Q: The target is a response regulator from Caulobacteraceae: MNSRGRVLIAEDQALIAALIEATLDEEGYLVTTVHSGADAIAALGGSAPPFDVLVTDIRMEPGPDGWTVATAAREARPEIAVVYMTGDSMAAWRARGVAGSVLLAKPFVPEQVLAAIAGLLEGRADP

The starting binder is a nanobody, numbered sequentially along its chain: QVQLQESGGGLVQAGGSLRLSCAASGNISSLIAVGWYRQAPGKEREFVAAIFRRGLRIYADSVKGRFTISRDNAKNTVYLQMNSLKPEDTAVYYCASNGLKYWGQGTQVTVSS

Predicted starting complex, target first:
């Protein structure tokens, strides 16, 4: 049986990343977790099957930041589902977020990430 | 599997230039992206630049305007043109495409003041 999809998590706070990873892994996703924008770019560059979903924190220092990572993800796969996580205002996301993305404002619970992913992937499965 | 091999490093004075090469063993256009990374002694590996199959180029802020990444599909090679080199650019430079797992030996760049 195939996985429910491949998810890349880019989150520099390791505890937050681990909670999201565990939640998604329990639901049958194949999860790759990185803690920097640099590692996210590296992960997107592989020749393995591309990711179906990017979950990225916006602020990751040093850069690249989540805006750059999402742009790279859409270059790697134009239809990739994108979920941003932010402590900042919604206005930045409205201006800079890639088309069709979802924003989750911190604080959130990991189940909100799961719900955002499921919603985005259900929309993509439409013939 | 496509293997990547770095070359072109050396010793150069500050303000000078070098061009690094990342030669692929197979069809480089089959890779989604090729990136350059660097690691100075005692420091973590950091991102330098990447070029994506569809043409997007990404640069770290510390090298933007000084470094240029390019790809020659006919030669199966990605290049990093490094201009206006600074001592803080001293590092071993790596090219990679398979995420975090596959790092070669790299090529040393030393910039003297």
């Amino acid at each position: 049986m195939n996985s429910r999809g491949r998810v890349l998590i880019a989150e520099d706070q390791a505890l937050i990343a681990a909670l999201i990873e565990a939640t998604l892994d329990e639901e049958g996703y194949l999860v790759t977790t990185v803690h920097s924008g640099a590692d996210a770019i590296a992960a997107l560059g592989g020749s393995a099957p591309p990711f179906d979903v990017l979950v990225t924190d916006i602020r990751m220092e040093p850069g690249p930041d989540g805006w750059t990572v999402a742009t790279a993800a859409r270059e790697a796969r134009p239809e990739i589902a994108v979920v941003y996580m932010t402590g900042d205002s919604m206005a930045a996301w409205r201006a800079r977020g890639v088309a069709g993305s979802v924003l989750l404002a911190k604080p959130f619970v990991p189940e909100q990430v799961l719900a955002a992913i499921a919603g985005l992937l259900e929309g993509r499965a439409d013939p | 599997q496509v293997q990547l091999q770095e070359s072109g490093g050396g010793l150069v004075q500050a303000g000078g230039s070098l061009r690094l090469s990342c030669a692929a063993s197979g069809n480089i256009s089959s890779l989604i992206a090729v990136g350059w990374y660097r690691q100075a002694p005692g420091k973590e590996r950091e991102f330098v630049a990447a070029i994506f199959r569809r043409g997007l180029r990404i640069y770290a802020d510390s090298v933007k305007g000084r470094f240029t990444i390019s790809r020659d599909n006919a030669k199966n090679t990605v290049y990093l043109q490094m201009n206006s080199l600074k001592p803080e650019d001293t590092a071993v430079y790596y090219c990679a495409s398979n995420g975090l797992k596959y790092w070669g030996q790299g090529t040393q760049v030393t910039v003297s003041s």

A: All structures and outcomes here come from computation rather than measurement.

Q: Does R54G+L56V, in the binder's CDR2, help or hurt?

A: It is predicted to hurt badly. In the parent, the best design so far, R54 rests against target P78 and L56 against target T71 and E75. The variant has no reliable placement. Shortening both side chains may remove support at the end of that target helix, but their effects cannot be separated.

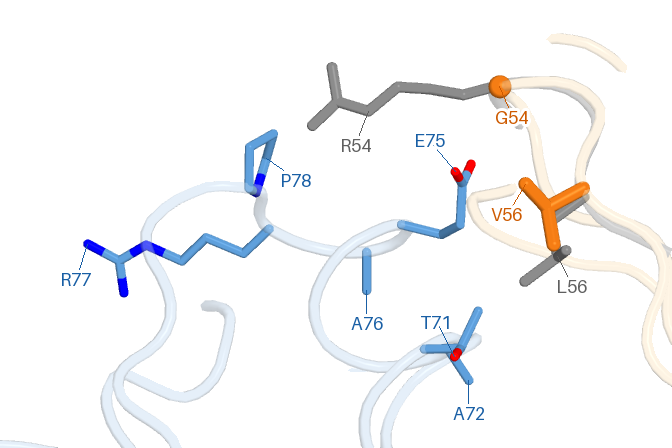
R54G+L56V near target T71, E75 and P78, with old side chains gray, new ones orange and target residues blue. These views use one predicted model apiece and draw its polar contacts as dashes; the text goes by what most predictions agree on, which may be fewer bonds.

Q: Does F52W, also in CDR2, hurt binding?

A: Yes, predicted binding falls sharply. F52 bridges two target helices, touching I41 on one and A72 and E75 on the other. With tryptophan, the complex is too uncertain to read. The larger ring may fit this spot less well.

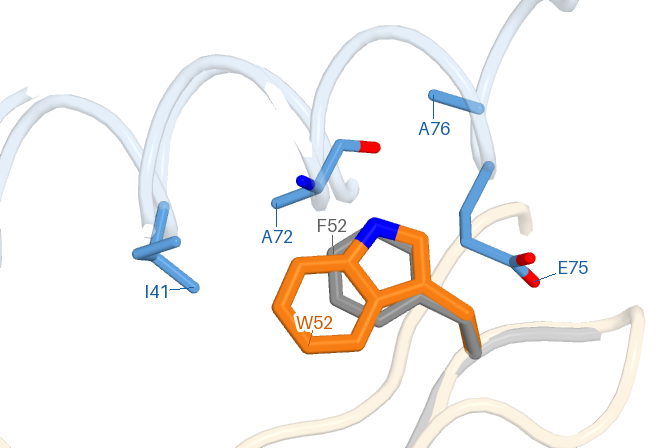
F52W laid onto the parent's pose, beside target I41, A72, E75 and A76.

Q: What is the effect of G99A, in CDR3?

A: Strongly unfavourable in the prediction. The backbone of G99 hydrogen-bonds to the backbone of target A42, and the alanine variant finds no dependable pose. Even a methyl group may hinder that close approach, or the loop may need a shape that comes easily only to glycine.

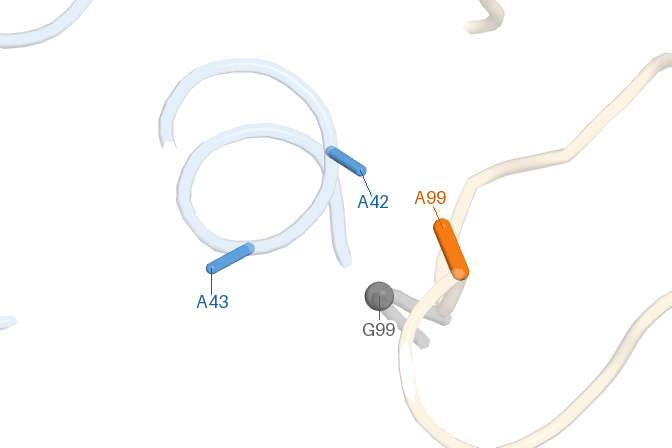
G99A beside target A42 and A43.

Q: Does F52W+S97Y+L100N, spanning CDR2 and CDR3, favour binding or disfavour it?

A: The prediction disfavours it. W52 keeps target I41 and A72, drops E75 and reaches L44, G45 and A76, so tryptophan can be accommodated. However, Y97 loses serine's backbone hydrogen bond to target G46, and N100 only grazes target A42, whereas leucine lay against D39. Binder A33 and Y37 also lose hydrogen bonds to the target backbone, which the broader ring contact apparently cannot offset.

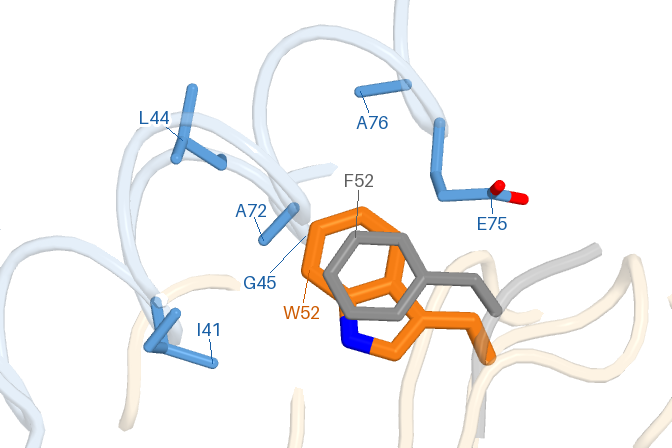
F52W among target I41, L44, G45, A72 and A76.

Q: What does A33Y+L56H+G99H, one swap in each CDR, do to affinity?

A: It greatly reduces predicted affinity, leaving no trustworthy pose. In the parent, A33 and G99 bond backbone to backbone with target G45 and A42, and L56 leans on target T71 and E75. Rings might crowd those close approaches, though no single swap can be blamed.

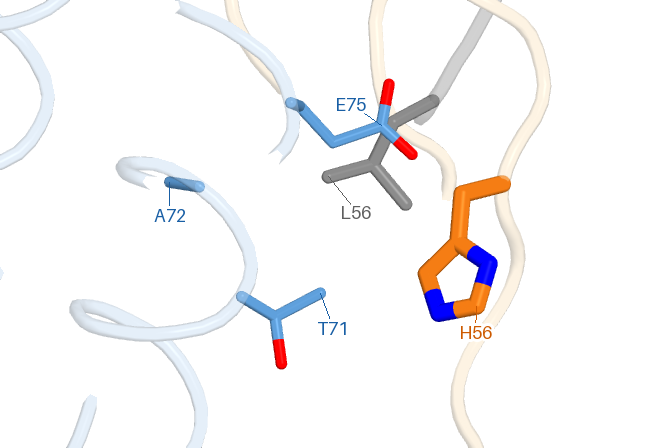
L56H beside target T71, A72 and E75.

Q: Does F52P+G55H+S97K help or hurt?

A: It hurts heavily in the prediction, and the binder's placement becomes uncertain. Proline removes the ring spanning target I41 and A72, histidine replaces a CDR2 glycine skimming target E75, and lysine replaces the serine bonded to target G46. Lost packing and altered loop shapes could both contribute.

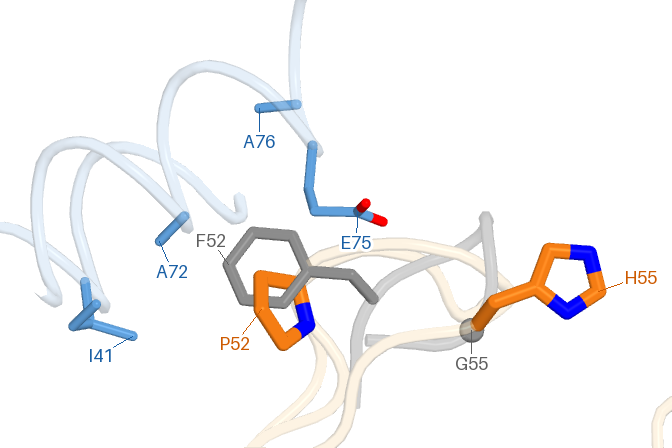
F52P and G55H laid onto the parent's pose, near target I41, A72 and E75.

Q: Is I32F+R54Y+G99L bad for binding?

A: Yes, the predicted loss is large. The parent's I32, in CDR1, nestles against target G45, G46 and A76, while R54 meets target P78. The variant gives no credible contacts to compare. Filling position 99 fits the earlier trouble with alanine, but the new aromatic rings may matter too.

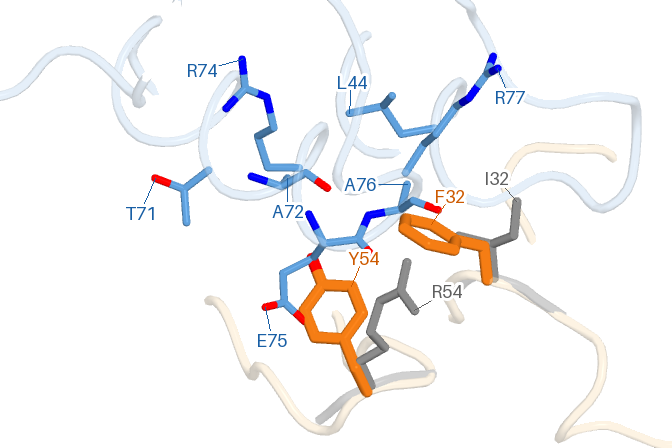
I32F and R54Y laid onto the parent's pose, near target L44, E75 and A76.

Q: How would you characterise A33R?

A: Very unfavourable for predicted binding. A33 sits in CDR1, backbone-bonded to target G45, and with arginine no convincing complex emerges. A long, charged side chain probably suits the largely nonpolar target surface around I41, A42 and G45 poorly.

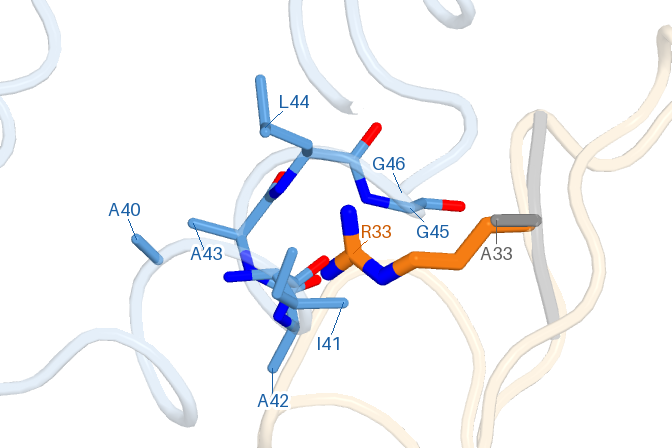
A33R laid onto the parent's pose, beside target I41, A42 and G45.

Q: Does A33Q+K101E favour binding or disfavour it?

A: The prediction favours it, and this becomes the parent. Q33 trades alanine's backbone bond with target G45 for contact with that residue and a hydrogen bond to the backbone of target I41. Binder L56 gains target A72 and I58 gains target I41, although Y37 loses its bond to target A42, and F47 and L100 shed contacts. CDR3 position 101 has no lasting target contact before or after. Neutral glutamine plausibly fits where arginine does not, but the charge reversal could also contribute.

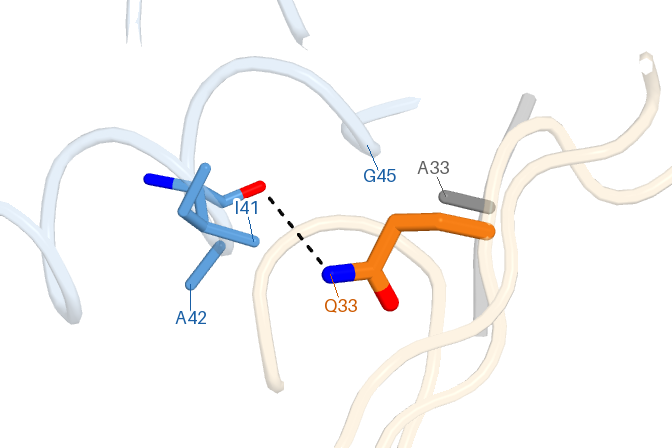
A33Q beside target I41, A42 and G45.

Q: What does L31F+N98G+L100Y do to affinity?

A: It raises predicted affinity, so these swaps are carried forward too. L100 touched target A42; Y100 covers both A42 and D39 and hydrogen-bonds to D39. Tyrosine suits such a spot, offering a ring for the alanine and a hydroxyl for the acid. Meanwhile G98 gives up asparagine's hydrogen bonds to target S47 and just brushes that loop, and position 31, in CDR1, still makes no stable contact. Binder Q33 now rests on target I41, losing its hydrogen bond and its contact with G45. Tyrosine is a tempting explanation, but the gain belongs to the set.

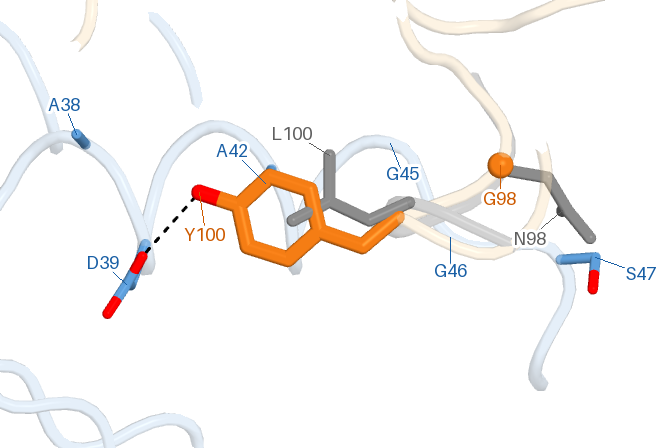
L100Y and N98G near target D39, A42, G46 and S47.

Q: Does Q33A+F52W help or hurt?

A: It is predicted to hurt. A33 gives up glutamine's contact with target I41 and hardly reaches G45. W52 again exchanges target E75 for L44 and G45, while binder I32 loses target A76. G99 recovers its backbone bond to target A42, yet the larger ring apparently does not make up for the shorter side chain at 33.

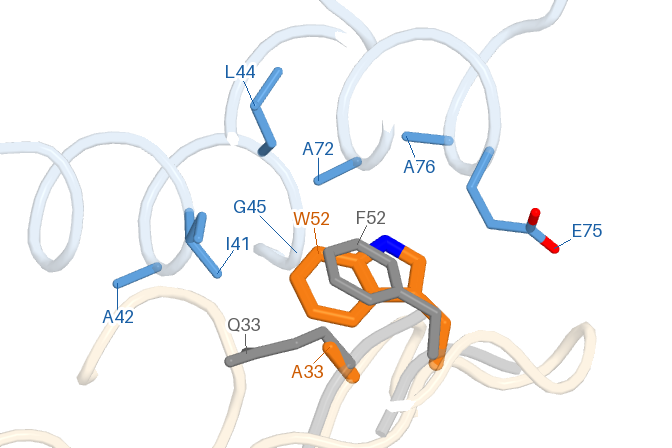
Q33A and F52W near target I41, L44, G45 and A72.

Q: Does Q33A+Y100G hurt binding?

A: Yes, severely, by the prediction. A33 again lets go of target I41, and G100 loses tyrosine's hydrogen bond to target D39 and most of its contact with A42. Binder L56 and I58 also lose target A72 and I41. Backbone bonds form from I32 and G99, but they seem a poor substitute for side chains covering the helix.

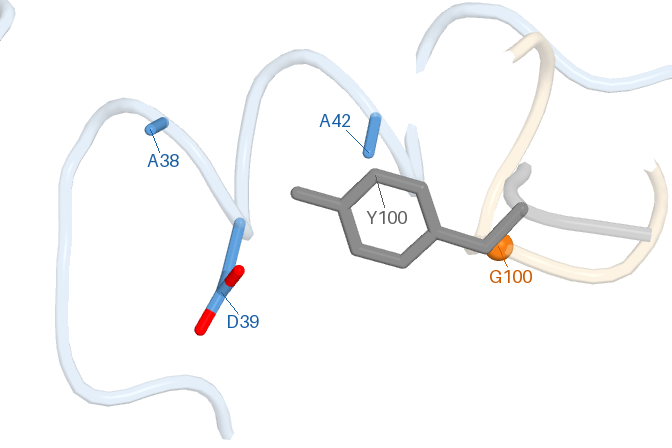
Y100G beside target A38, D39 and A42.

Q: What is the effect of A50T, in CDR2?

A: Neutral: predicted binding is about the same, and the parent stays. Alanine and threonine both only skim target I41, although binder Q33 loses its contact there. The position seems to tolerate a little extra bulk without profiting from it.

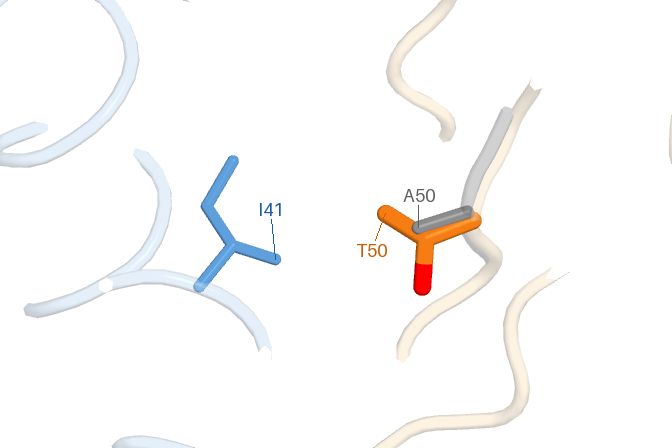
A50T beside target I41.

Q: Does G55S+L56A+I58G favour binding or disfavour it?

A: It strongly disfavours binding in the prediction, with no settled pose. The parent's L56 covers target T71, A72 and E75, and I58 covers target I41 and T68. Trimming both probably strips CDR2 of much of its nonpolar grip, and serine at 55, next to target E75, may also alter the turn.

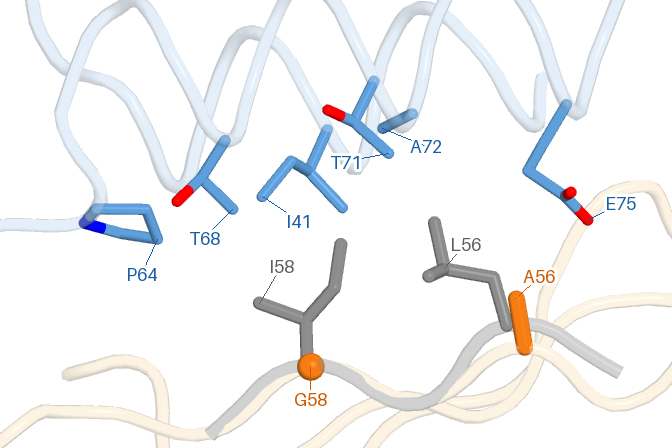
L56A and I58G laid onto the parent's pose, near target I41, T68, T71 and A72.

Q: What does G98T+Y100K do to affinity?

A: Predicted affinity drops steeply, and the pose is unreliable. Lysine could in principle pair with target D39, but it lacks the flat ring that tyrosine lays over target A42. Threonine adds a branched side chain where glycine passes target G45, G46 and S47. Either could be responsible.

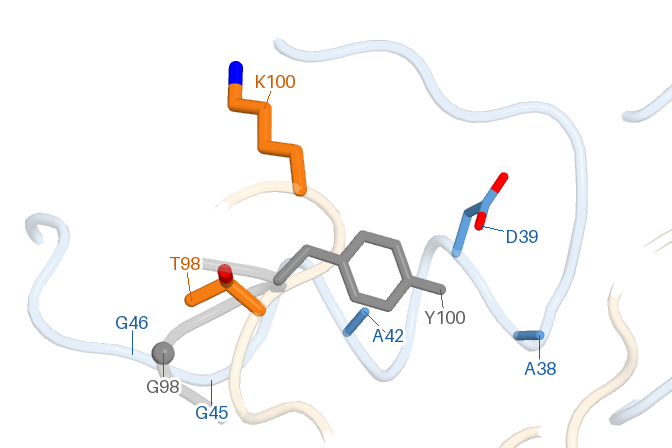
G98T and Y100K near target D39, A42, G45 and G46.

Q: Does G98D alone help or hurt?

A: It hurts greatly, as modelled. Glycine's light touch on target G45, G46 and S47 gives way to no well-defined complex. Similarly sized asparagine was accommodated in earlier parents, so bulk alone is an unlikely cause. A negative charge near the target's backbone carbonyls may be the problem.

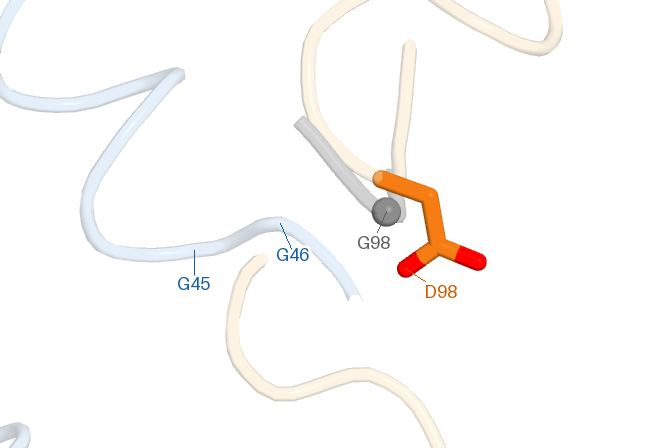
G98D beside target G45 and G46.

Q: Does G99H on its own hurt binding?

A: Yes, the predicted penalty is large. Glycine lies lightly along target A42, G45 and G46, whereas histidine presses against target A43. Binder Q33 shifts from target I41 to G45, and G55 gains a hydrogen bond to target E75. The contacts alone do not explain so big a loss, but every replacement of G99 has fared badly, suggesting that the loop needs glycine's compactness or flexibility.

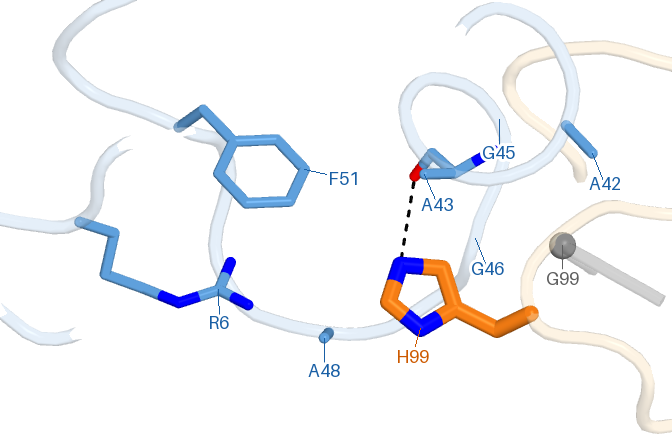
G99H near target A42, A43, G45 and G46.

Q: How would you characterise Q33M?

A: Favourable: predicted binding improves, and the swap is kept. Glutamine touched target I41, while methionine spreads across I41, A42 and G45. Its flexible, nonpolar chain probably matches that surface better than an amide does. Binder R54, G55 and L56 also gain backbone hydrogen bonds to target E75, although I32 loses target A76.

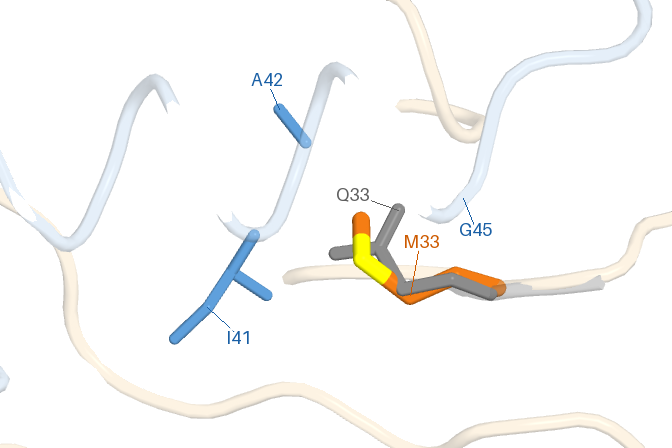
Q33M beside target I41, A42 and G45.

Q: Which design comes out best overall?

A: That one, carrying L31F+A33M+N98G+L100Y+K101E relative to the start. Its predicted binding is far better, and its modelled interface is confident.

Its sequence is: QVQLQESGGGLVQAGGSLRLSCAASGNISSFIMVGWYRQAPGKEREFVAAIFRRGLRIYADSVKGRFTISRDNAKNTVYLQMNSLKPEDTAVYYCASGGYEYWGQGTQVTVSS

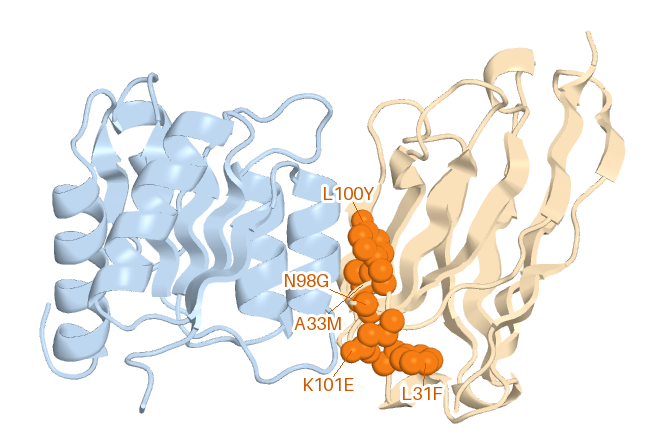
The whole final complex, with the target pale blue, the binder pale orange and side chains that differ from the start as orange spheres.

Q: What does this target want from a binder?

A: The predictions favour close, mostly nonpolar coverage of two helices, with hydrogen bonds around the edges. On the helix bearing target I41, A42 and G45, they favour a flexible, uncharged side chain at binder position 33, with methionine the best tried. Binder I32 and framework F47 add flanking contacts.

In CDR2, they favour phenylalanine at 52 to bridge target I41 and A72, and full-sized aliphatic side chains at 56 and 58 against target T68, T71 and A72. The backbone of binder residues 54 to 56 engages target E75, while R54 rests on target P78.

In CDR3, they favour glycine at 99 against target A42 and tyrosine at 100 to bond with target D39. Glycine at 98 and glutamate at 101, which ends up hydrogen-bonded to target S47, belong to the best design, though neither was introduced alone.

The clearest things to avoid, each predicted to be costly by itself, are arginine at 33, tryptophan at 52, aspartate at 98 and a side chain at 99. Trimming CDR2 or removing Y100 also looks unfavourable, though that evidence comes from combined swaps.